The target was the DUF4274 domain-containing protein from Gemmata.

Target sequence: MDAARLHEWVATYNWDDGLAPVWAIAEWPRTEFATALLIYWRLGGPWLEGDAAPGNAHAVRLQAVVRERLLVGFYLRGASRYDPAAEMTRVQLHQFRKAGVPEVLLLACGPEAEPGAAPDTAG

Starting minibinder sequence: QRERDISNSPIISGFRKFARETRDPDEAEAAIRSVERLLENPPPPSMASRRDLEIVLEELREALRRLRQ

Predicted starting complex, target first:
């Protein structure tokens, strides 16, 4: 399965079908960073980090695995794109930064997020 | 409401499945508190809409009432 098809599959996955296929994706070394980041945010992002309440405990466990792998650079950067900031306000983004959410989880990734293209951090 | 109209969210799906299957009132209470925290500080609608959070909250409360009878 190519990476673009995998990313679209994750983006449209019916989560009522359970987490087993998503575990397989999270553990596959060819999964691109953008796809794993999308999974992290779909599983609650910073809102549900560490909240193992019944009903979401399995999702939070999977999120923790994906989060660690994003942070240690397990996933390859590729052509897939995802921008977590499209899902939040600028105030929420500021609050996550202040709370210590690692920048790698908050920044867009993929071709449109190239490092030299956007001085967005200048405010 | 038809299932096709419900948000395709792992958070919503997980709470709804739990509400249907739970046999433990203490766990139902813990799940209720988690959903209440989300309603107090709502995530983006793409992750879990307010409407869906309110639906699952009521389902969890109904489950708790059944378990206490």
């Amino acid at each position: 399965m190519d990476a673009a098809r995998l990313h679209e599959w994750v983006a449209t996955y019916n989560w009522d079908d359970g987490l087993a296929p998503v575990w397989a994706i999270a553990e596959w070394p060819r999964t691109e960073f953008a796809t794993a980041l999308l999974i992290y945010w779909r599983l609650g992002g910073p809102w549900l980090e560490g909240d193992a309440a019944p009903g979401n405990a399995h999702a939070v466990r999977l999120q923790a695995v994906v989060r660690e792998r994003l942070l240690v650079g397990f996933y390859l950067r590729g052509a897939s794109r995802y921008d977590p900031a499209a899902e939040m306000t600028r105030v929420q983004l500021h609050q996550f930064r202040k709370a210590g959410v690692p920048e790698v989880l908050l920044l867009a990734c993929g071709p449109e997020a190239e490092p030299g293209a956007a001085p967005d951090t200048a405010g | 409401q038809r299932e096709r109209d419900i948000s395709n969210s792992p958070i919503i799906s997980g709470f709804r499945k739990f509400a249907r299957e739970t046999r433990d009132p203490d766990e139902a209470e813990a799940a209720i508190r988690s959903v209440e925290r989300l309603l107090e500080n709502p995530p983006p609608p793409s992750m879990a809409s307010r409407r869906d959070l309110e639906i699952v909250l009521e389902e969890l409360r109904e489950a708790l009432r059944r378990l206490r009878q």

All structures and binding effects here were computed, not measured, and may be mistaken.

## Round 1: Pro43→Val

With Pro43→Val in a loop, the binder was predicted to bind worse. Proline and valine both lay against the target's Trp47, so the contacts did not explain the decline. Valine may have held the loop in shape less well. The starting sequence remained the working design.

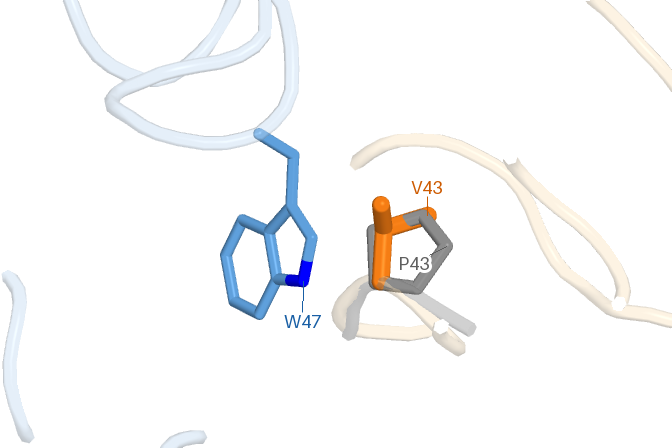
Pro43→Val beside the target's Trp47, with the old side chain in gray, the new one in orange and target residues in blue. These views use one predicted model apiece and draw its polar contacts as dashes; the description keeps to bonds found in a majority of the models.

## Round 2: Asn8→Leu, Ser13→Lys and Phe18→Tyr

Together, Asn8→Leu, Ser13→Lys and Phe18→Tyr made binding less likely, by the model, and were dropped. Asn8, in a loop, had hydrogen-bonded to the backbone of the target's Tyr13 and Trp15 and rested against its Asn14; leucine only grazed Trp15. In helix 1, Lys13 replaced serine's hydrogen bond to the target's Asp16 with a salt bridge, and Tyr18 kept phenylalanine's contacts with the target's Pro54 and Gly55. The binder's Phe15 also lost touch with Gly55. Losing the asparagine's hydrogen bonds was a plausible cause, though no substitution was tested alone.

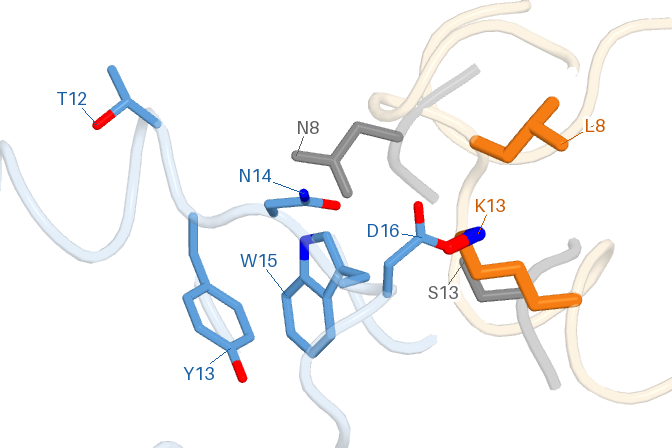
Asn8→Leu and Ser13→Lys with target residues Thr12 to Asp16.

## Round 3: Leu38→Gly

Leu38→Gly, in helix 2, left predicted binding about the same and was not kept. Leucine had touched the target's Leu48, whereas glycine just brushed its Trp47. The binder's Ile11 gained contact with Trp47, and its Pro44 moved from the target's Trp47 and Glu87 to Phe96. Either the leucine contributed little or these shifts compensated.

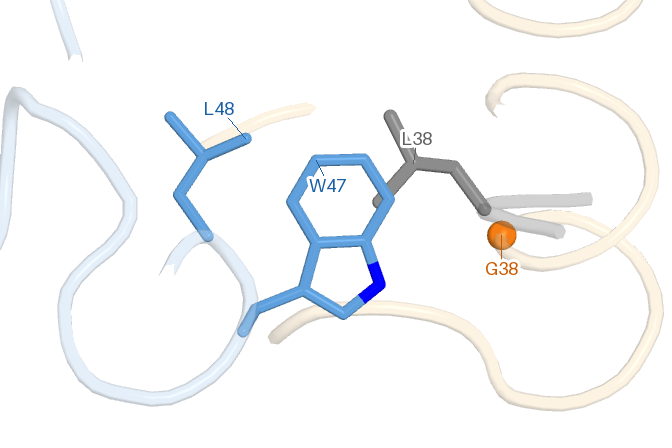
Leu38→Gly with the target's Trp47 and Leu48.

## Round 4: Asn8→Glu, Arg37→Lys and Ser46→Glu

The variant carrying Asn8→Glu, Arg37→Lys and Ser46→Glu was predicted to bind far worse and was discarded. No reliable complex emerged. Previously, Asn8 had hydrogen-bonded to the target's backbone, Arg37 in helix 2 had formed a salt bridge with its Asp51, and the loop residue Ser46 had hydrogen-bonded to its Glu87. The new glutamates may have been repelled by the target's Asp16 and Glu87, but the three effects could not be separated.

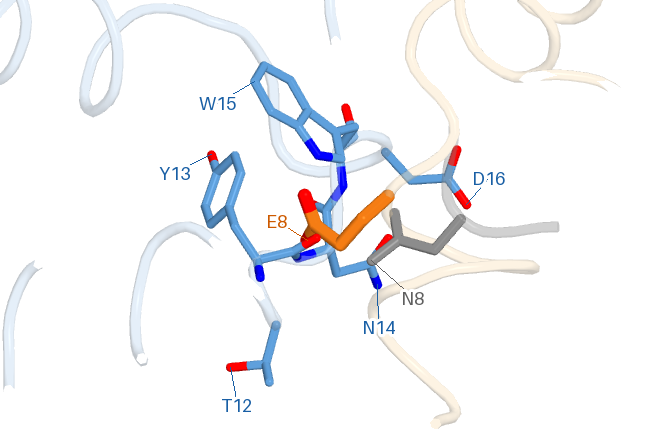
Asn8→Glu, laid onto the earlier design's pose, with target residues Thr12 to Asp16.

## Round 5: Arg37→Lys

Alone, Arg37→Lys was predicted to bind about as well as the working design, which was retained. Arginine's salt bridge to the target's Asp51 disappeared, and lysine found no stable partner. The bridge therefore seemed dispensable, and the glutamates became the likelier culprits in round 4.

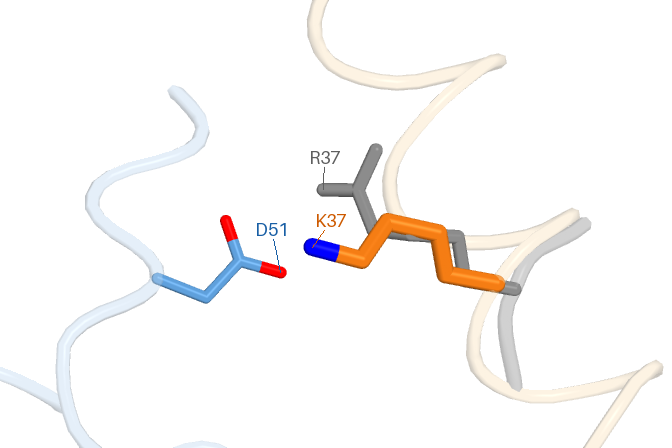
Arg37→Lys with the target's Asp51.

## Round 6: Ser46→Asn

By the model, Ser46→Asn made binding neither more nor less likely, and it was not adopted. The hydrogen bond to the target's Glu87 faded to a faint contact, while the binder's Ile11 and Pro44 reached the target's Gly44 and Met88, respectively. A neutral polar residue apparently sufficed without that bond.

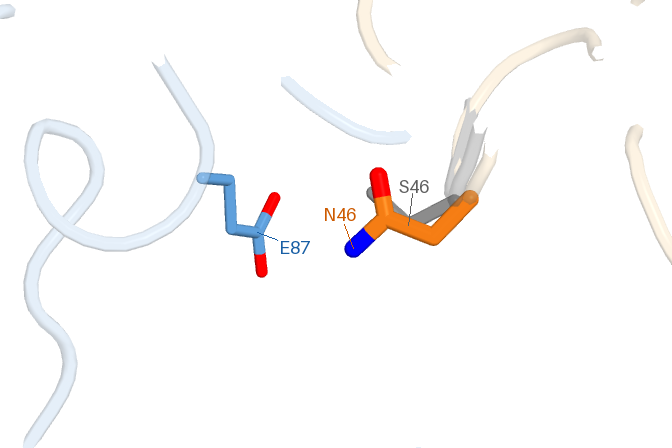
Ser46→Asn with the target's Glu87.

## Round 7: Leu38→Phe

Leu38→Phe made the binder far less likely to bind, by the model, and was rejected. Leucine had sat against the target's Leu48, but the phenylalanine variant could not be placed with confidence. Since glycine had been tolerated, the ring was probably too bulky for this spot.

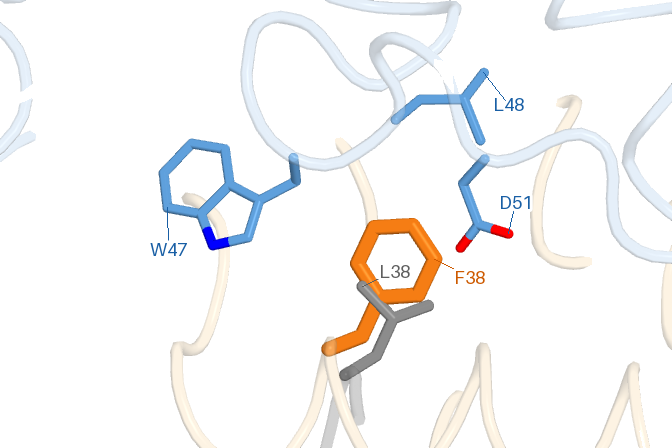
Leu38→Phe with the target's Trp47, Leu48 and Asp51.

## Round 8: Ile11→Gly, Phe15→Thr and Ala30→Thr

Combining Ile11→Gly, Phe15→Thr and Ala30→Thr gave far worse predicted binding, and none was kept. In helix 1, Ile11 had met the target's Leu48, and Phe15 its Gly55 and Asn56; in helix 2, Ala30 had met its Pro54. The variant's binding position was uncertain. Removing large nonpolar side chains may have weakened both the interface and the binder's fold, though no single substitution could be blamed.

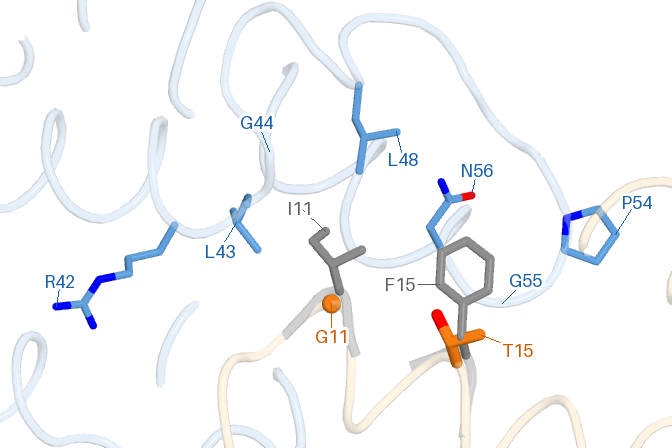
Phe15→Thr and Ile11→Gly, laid onto the earlier design's pose, with target residues including Leu43, Leu48, Gly55 and Asn56.

## Round 9: Pro44→Asp

After Pro44→Asp, the binder was predicted to bind far worse, so proline stayed. This loop residue had nestled against the target's Trp47 and Glu87, and aspartate yielded no dependable complex. It probably loosened the loop while bringing a negative charge near an aromatic ring and another acid.

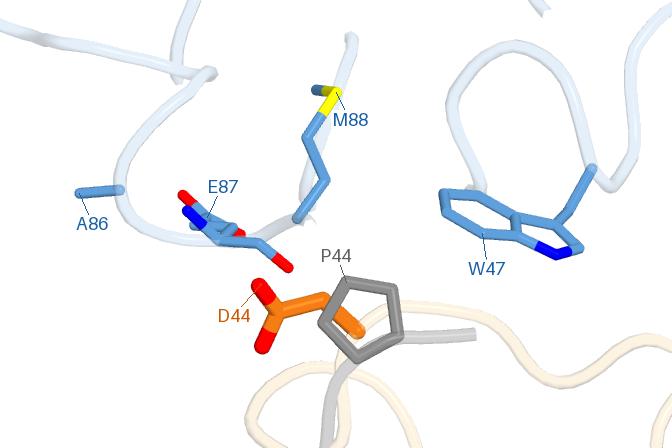
Pro44→Asp, laid onto the earlier design's pose, with the target's Trp47, Ala86, Glu87 and Met88.

## Round 10: Ser34→Phe

Ser34→Phe, in helix 2, was predicted to bind worse and was set aside. Serine's hydrogen bond to the target's Asp51 gave way to nonpolar contacts with its Leu48 and Ala53, and the binder's Ile11 reached the target's Gly44. The added contact apparently did not make up for placing a large ring where the aspartate had had a polar partner.

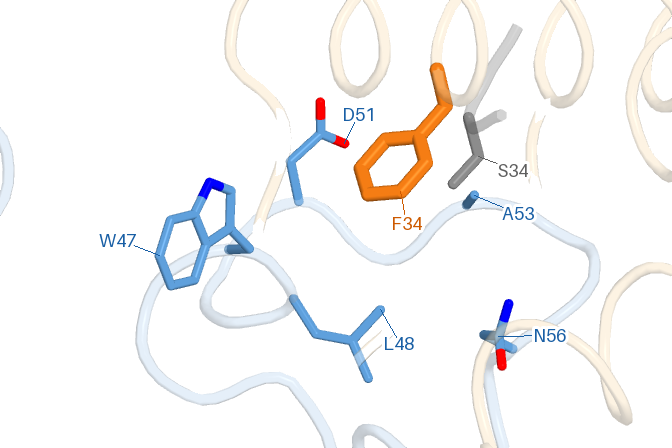
Ser34→Phe with target residues including Leu48, Asp51 and Ala53.

## Round 11: Pro43→Met

Pro43→Met was predicted to bind better, and this variant became the working design. Like proline and valine, methionine lay against the target's Trp47, so the contacts again offered no explanation. Its long, flexible side chain may have fitted the ring better than short, branched valine did.

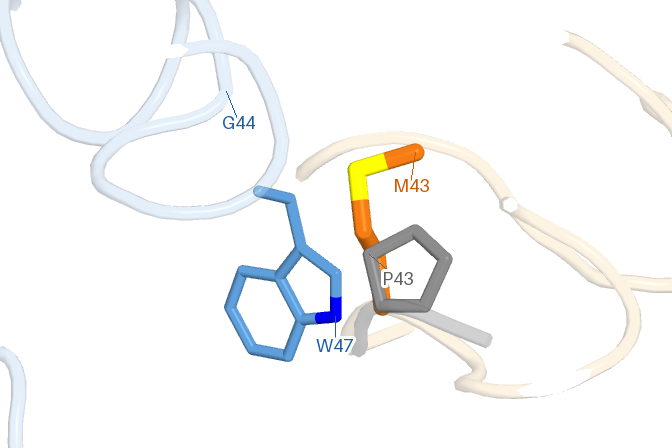
Pro43→Met with the target's Gly44 and Trp47.

## Round 12: Leu38→Met

The model rated Leu38→Met far less likely to bind than the working design, which stood. Leucine had been touching the target's Trp47 and Leu48; methionine gave no credible arrangement of the two proteins. With the glycine and phenylalanine results, this suggested little room for anything longer or bulkier than leucine.

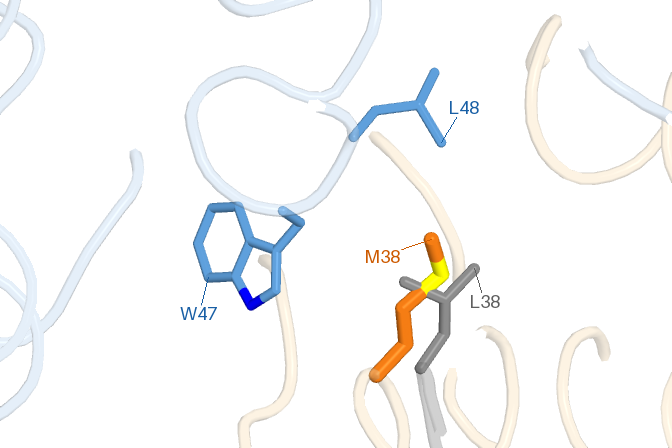
Leu38→Met with the target's Trp47 and Leu48.

## Round 13: Pro10→Ala, Ser13→Lys and Met43→Pro

With Pro10→Ala, Ser13→Lys and Met43→Pro, the binder was predicted to bind better, and all three entered the working design. In helix 1, Ala10 kept proline's contact with the target's Trp15 but lost that with Leu43. Lys13 traded serine's hydrogen bond to the target's Asp16 for a salt bridge, also hydrogen-bonding to its Asn14 and leaning on its Trp15. The restored Pro43 still touched the target's Trp47.

The binder's Ile11 gained contacts with the target's Gly44 and Asn56, including a backbone hydrogen bond with the latter. Meanwhile, the binder's Asn8 and Phe15 drew away from the target's Asn14 and Asn56, respectively.

Because proline had fared worse than methionine at position 43, the gain probably came from Ala10, Lys13 or both. Lysine suited the acidic and aromatic patch, and alanine may have let the helix settle differently. Lys13 had also appeared in the unsuccessful round 2, so it did not guarantee improvement.

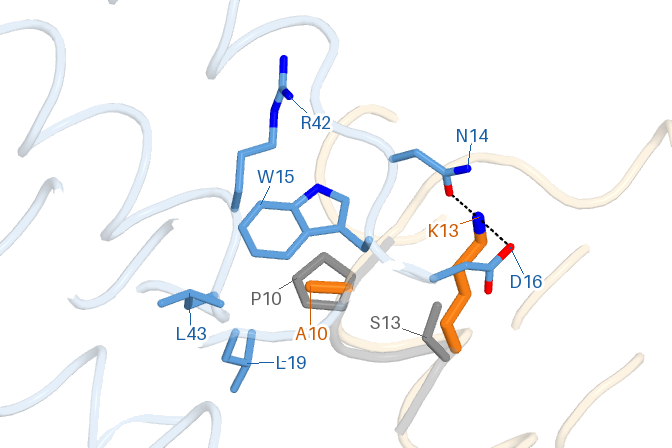
Pro10→Ala and Ser13→Lys with target residues including Asn14, Trp15, Asp16 and Leu43.

## Round 14: Ile11→Leu

Ile11→Leu was predicted to bind far worse and was not carried forward. Isoleucine had fitted among the target's Leu43, Gly44, Leu48 and Asn56, with a backbone hydrogen bond to Asn56; leucine kept only Gly44 and Leu48. The binder's Lys13 and Ser34 also lost their hydrogen bonds to the target's Asn14 and Asp51, and its Leu38 parted from the target's Leu48. As the two residues are isomers, side-chain shape appeared to govern how both helices sat.

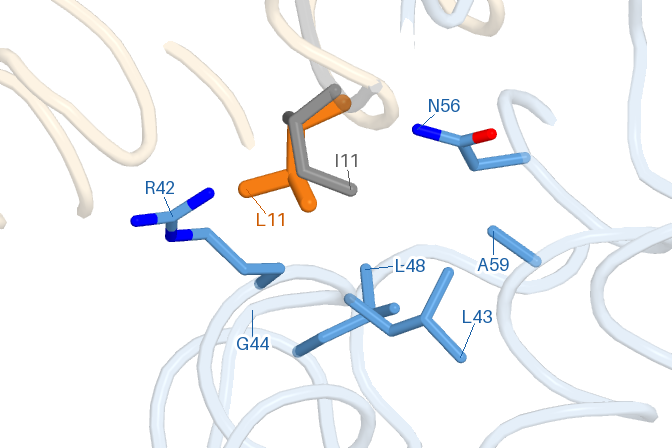
Ile11→Leu with target residues including Leu43, Gly44, Leu48 and Asn56.

## Round 15: Met47→Glu

Binding became far less likely, by the model, with Met47→Glu, which was rejected. This loop methionine had lain against the target's Trp41, Gly44 and Trp47, and the glutamate variant had no well-defined bound position. Burying a charge in that nonpolar patch was probably too costly.

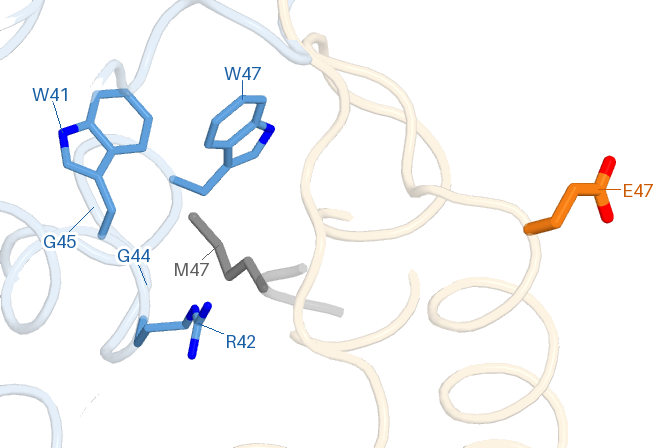
Met47→Glu, laid onto the earlier design's pose, with target residues including Trp41, Gly44 and Trp47.

## Round 16: Phe15→Met, Ala30→Val and Asn41→Pro

The combination of Phe15→Met, Ala30→Val and Asn41→Pro was predicted to bind far worse, leaving the working design unchanged. Phe15 had only skimmed the target's Pro54, Gly55 and Asn56, while Ala30 had touched Pro54. The loop residue Asn41 had made a backbone hydrogen bond with the target's Trp47 and a hydrogen bond to its Gln92. No trustworthy complex was obtained. Proline may have distorted the loop, or the other substitutions may have disturbed helix packing; their effects were not separated.

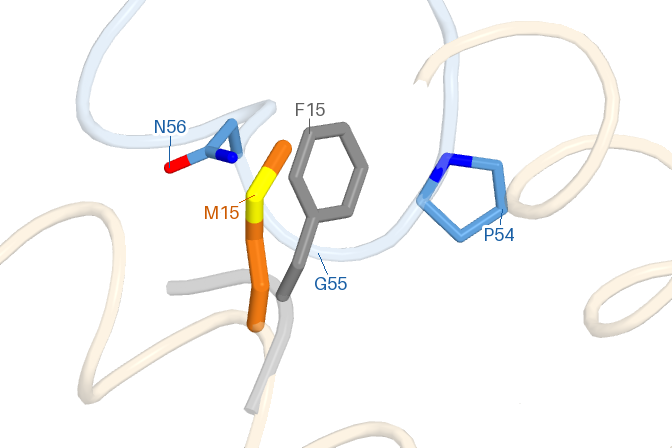
Phe15→Met, laid onto the earlier design's pose, with the target's Pro54, Gly55 and Asn56.

## Final design and the target's preferences

The best design was that of round 13, which differed from the start only by Pro10→Ala and Ser13→Lys. It was predicted to bind far better than the start, with a confidently modelled interface.

Final sequence: QRERDISNSAIIKGFRKFARETRDPDEAEAAIRSVERLLENPPPPSMASRRDLEIVLEELREALRRLRQ

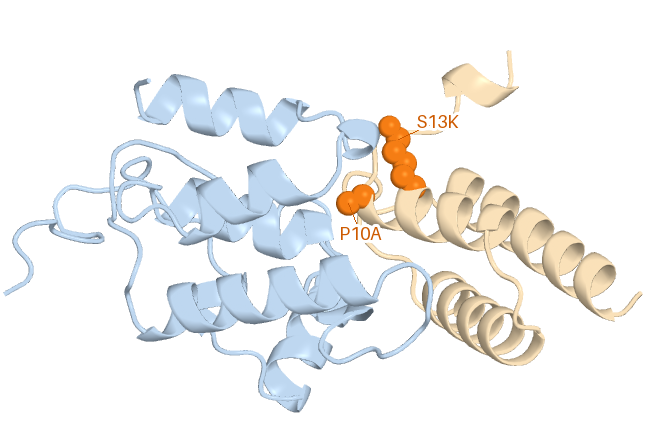
The final complex, with the target in pale blue, the binder in pale orange and the side chains that differ from the start as orange spheres.

The predictions favored a closely fitted nonpolar center: the binder's Ile11 against the target's Leu43, Gly44, Leu48 and Asn56, and the binder's Pro44 and Met47 around the target's Trp47. Binder position 43 favored methionine over proline, and proline over valine, although methionine was never tried alongside Ala10 and Lys13. That pair was favored beside the target's Trp15 and Asp16, as was the small, polar Ser34 facing its Asp51. The binder's Asn8, Phe15, Ala30 and Asn41 seemed worth keeping but were changed only in combinations, while Arg37 and Ser46 tolerated similar replacements.

The predictions disfavored acidic side chains at binder positions 44 and 47, a large ring at 34, anything longer or bulkier than leucine at 38, and even the small change of shape from isoleucine to leucine at 11.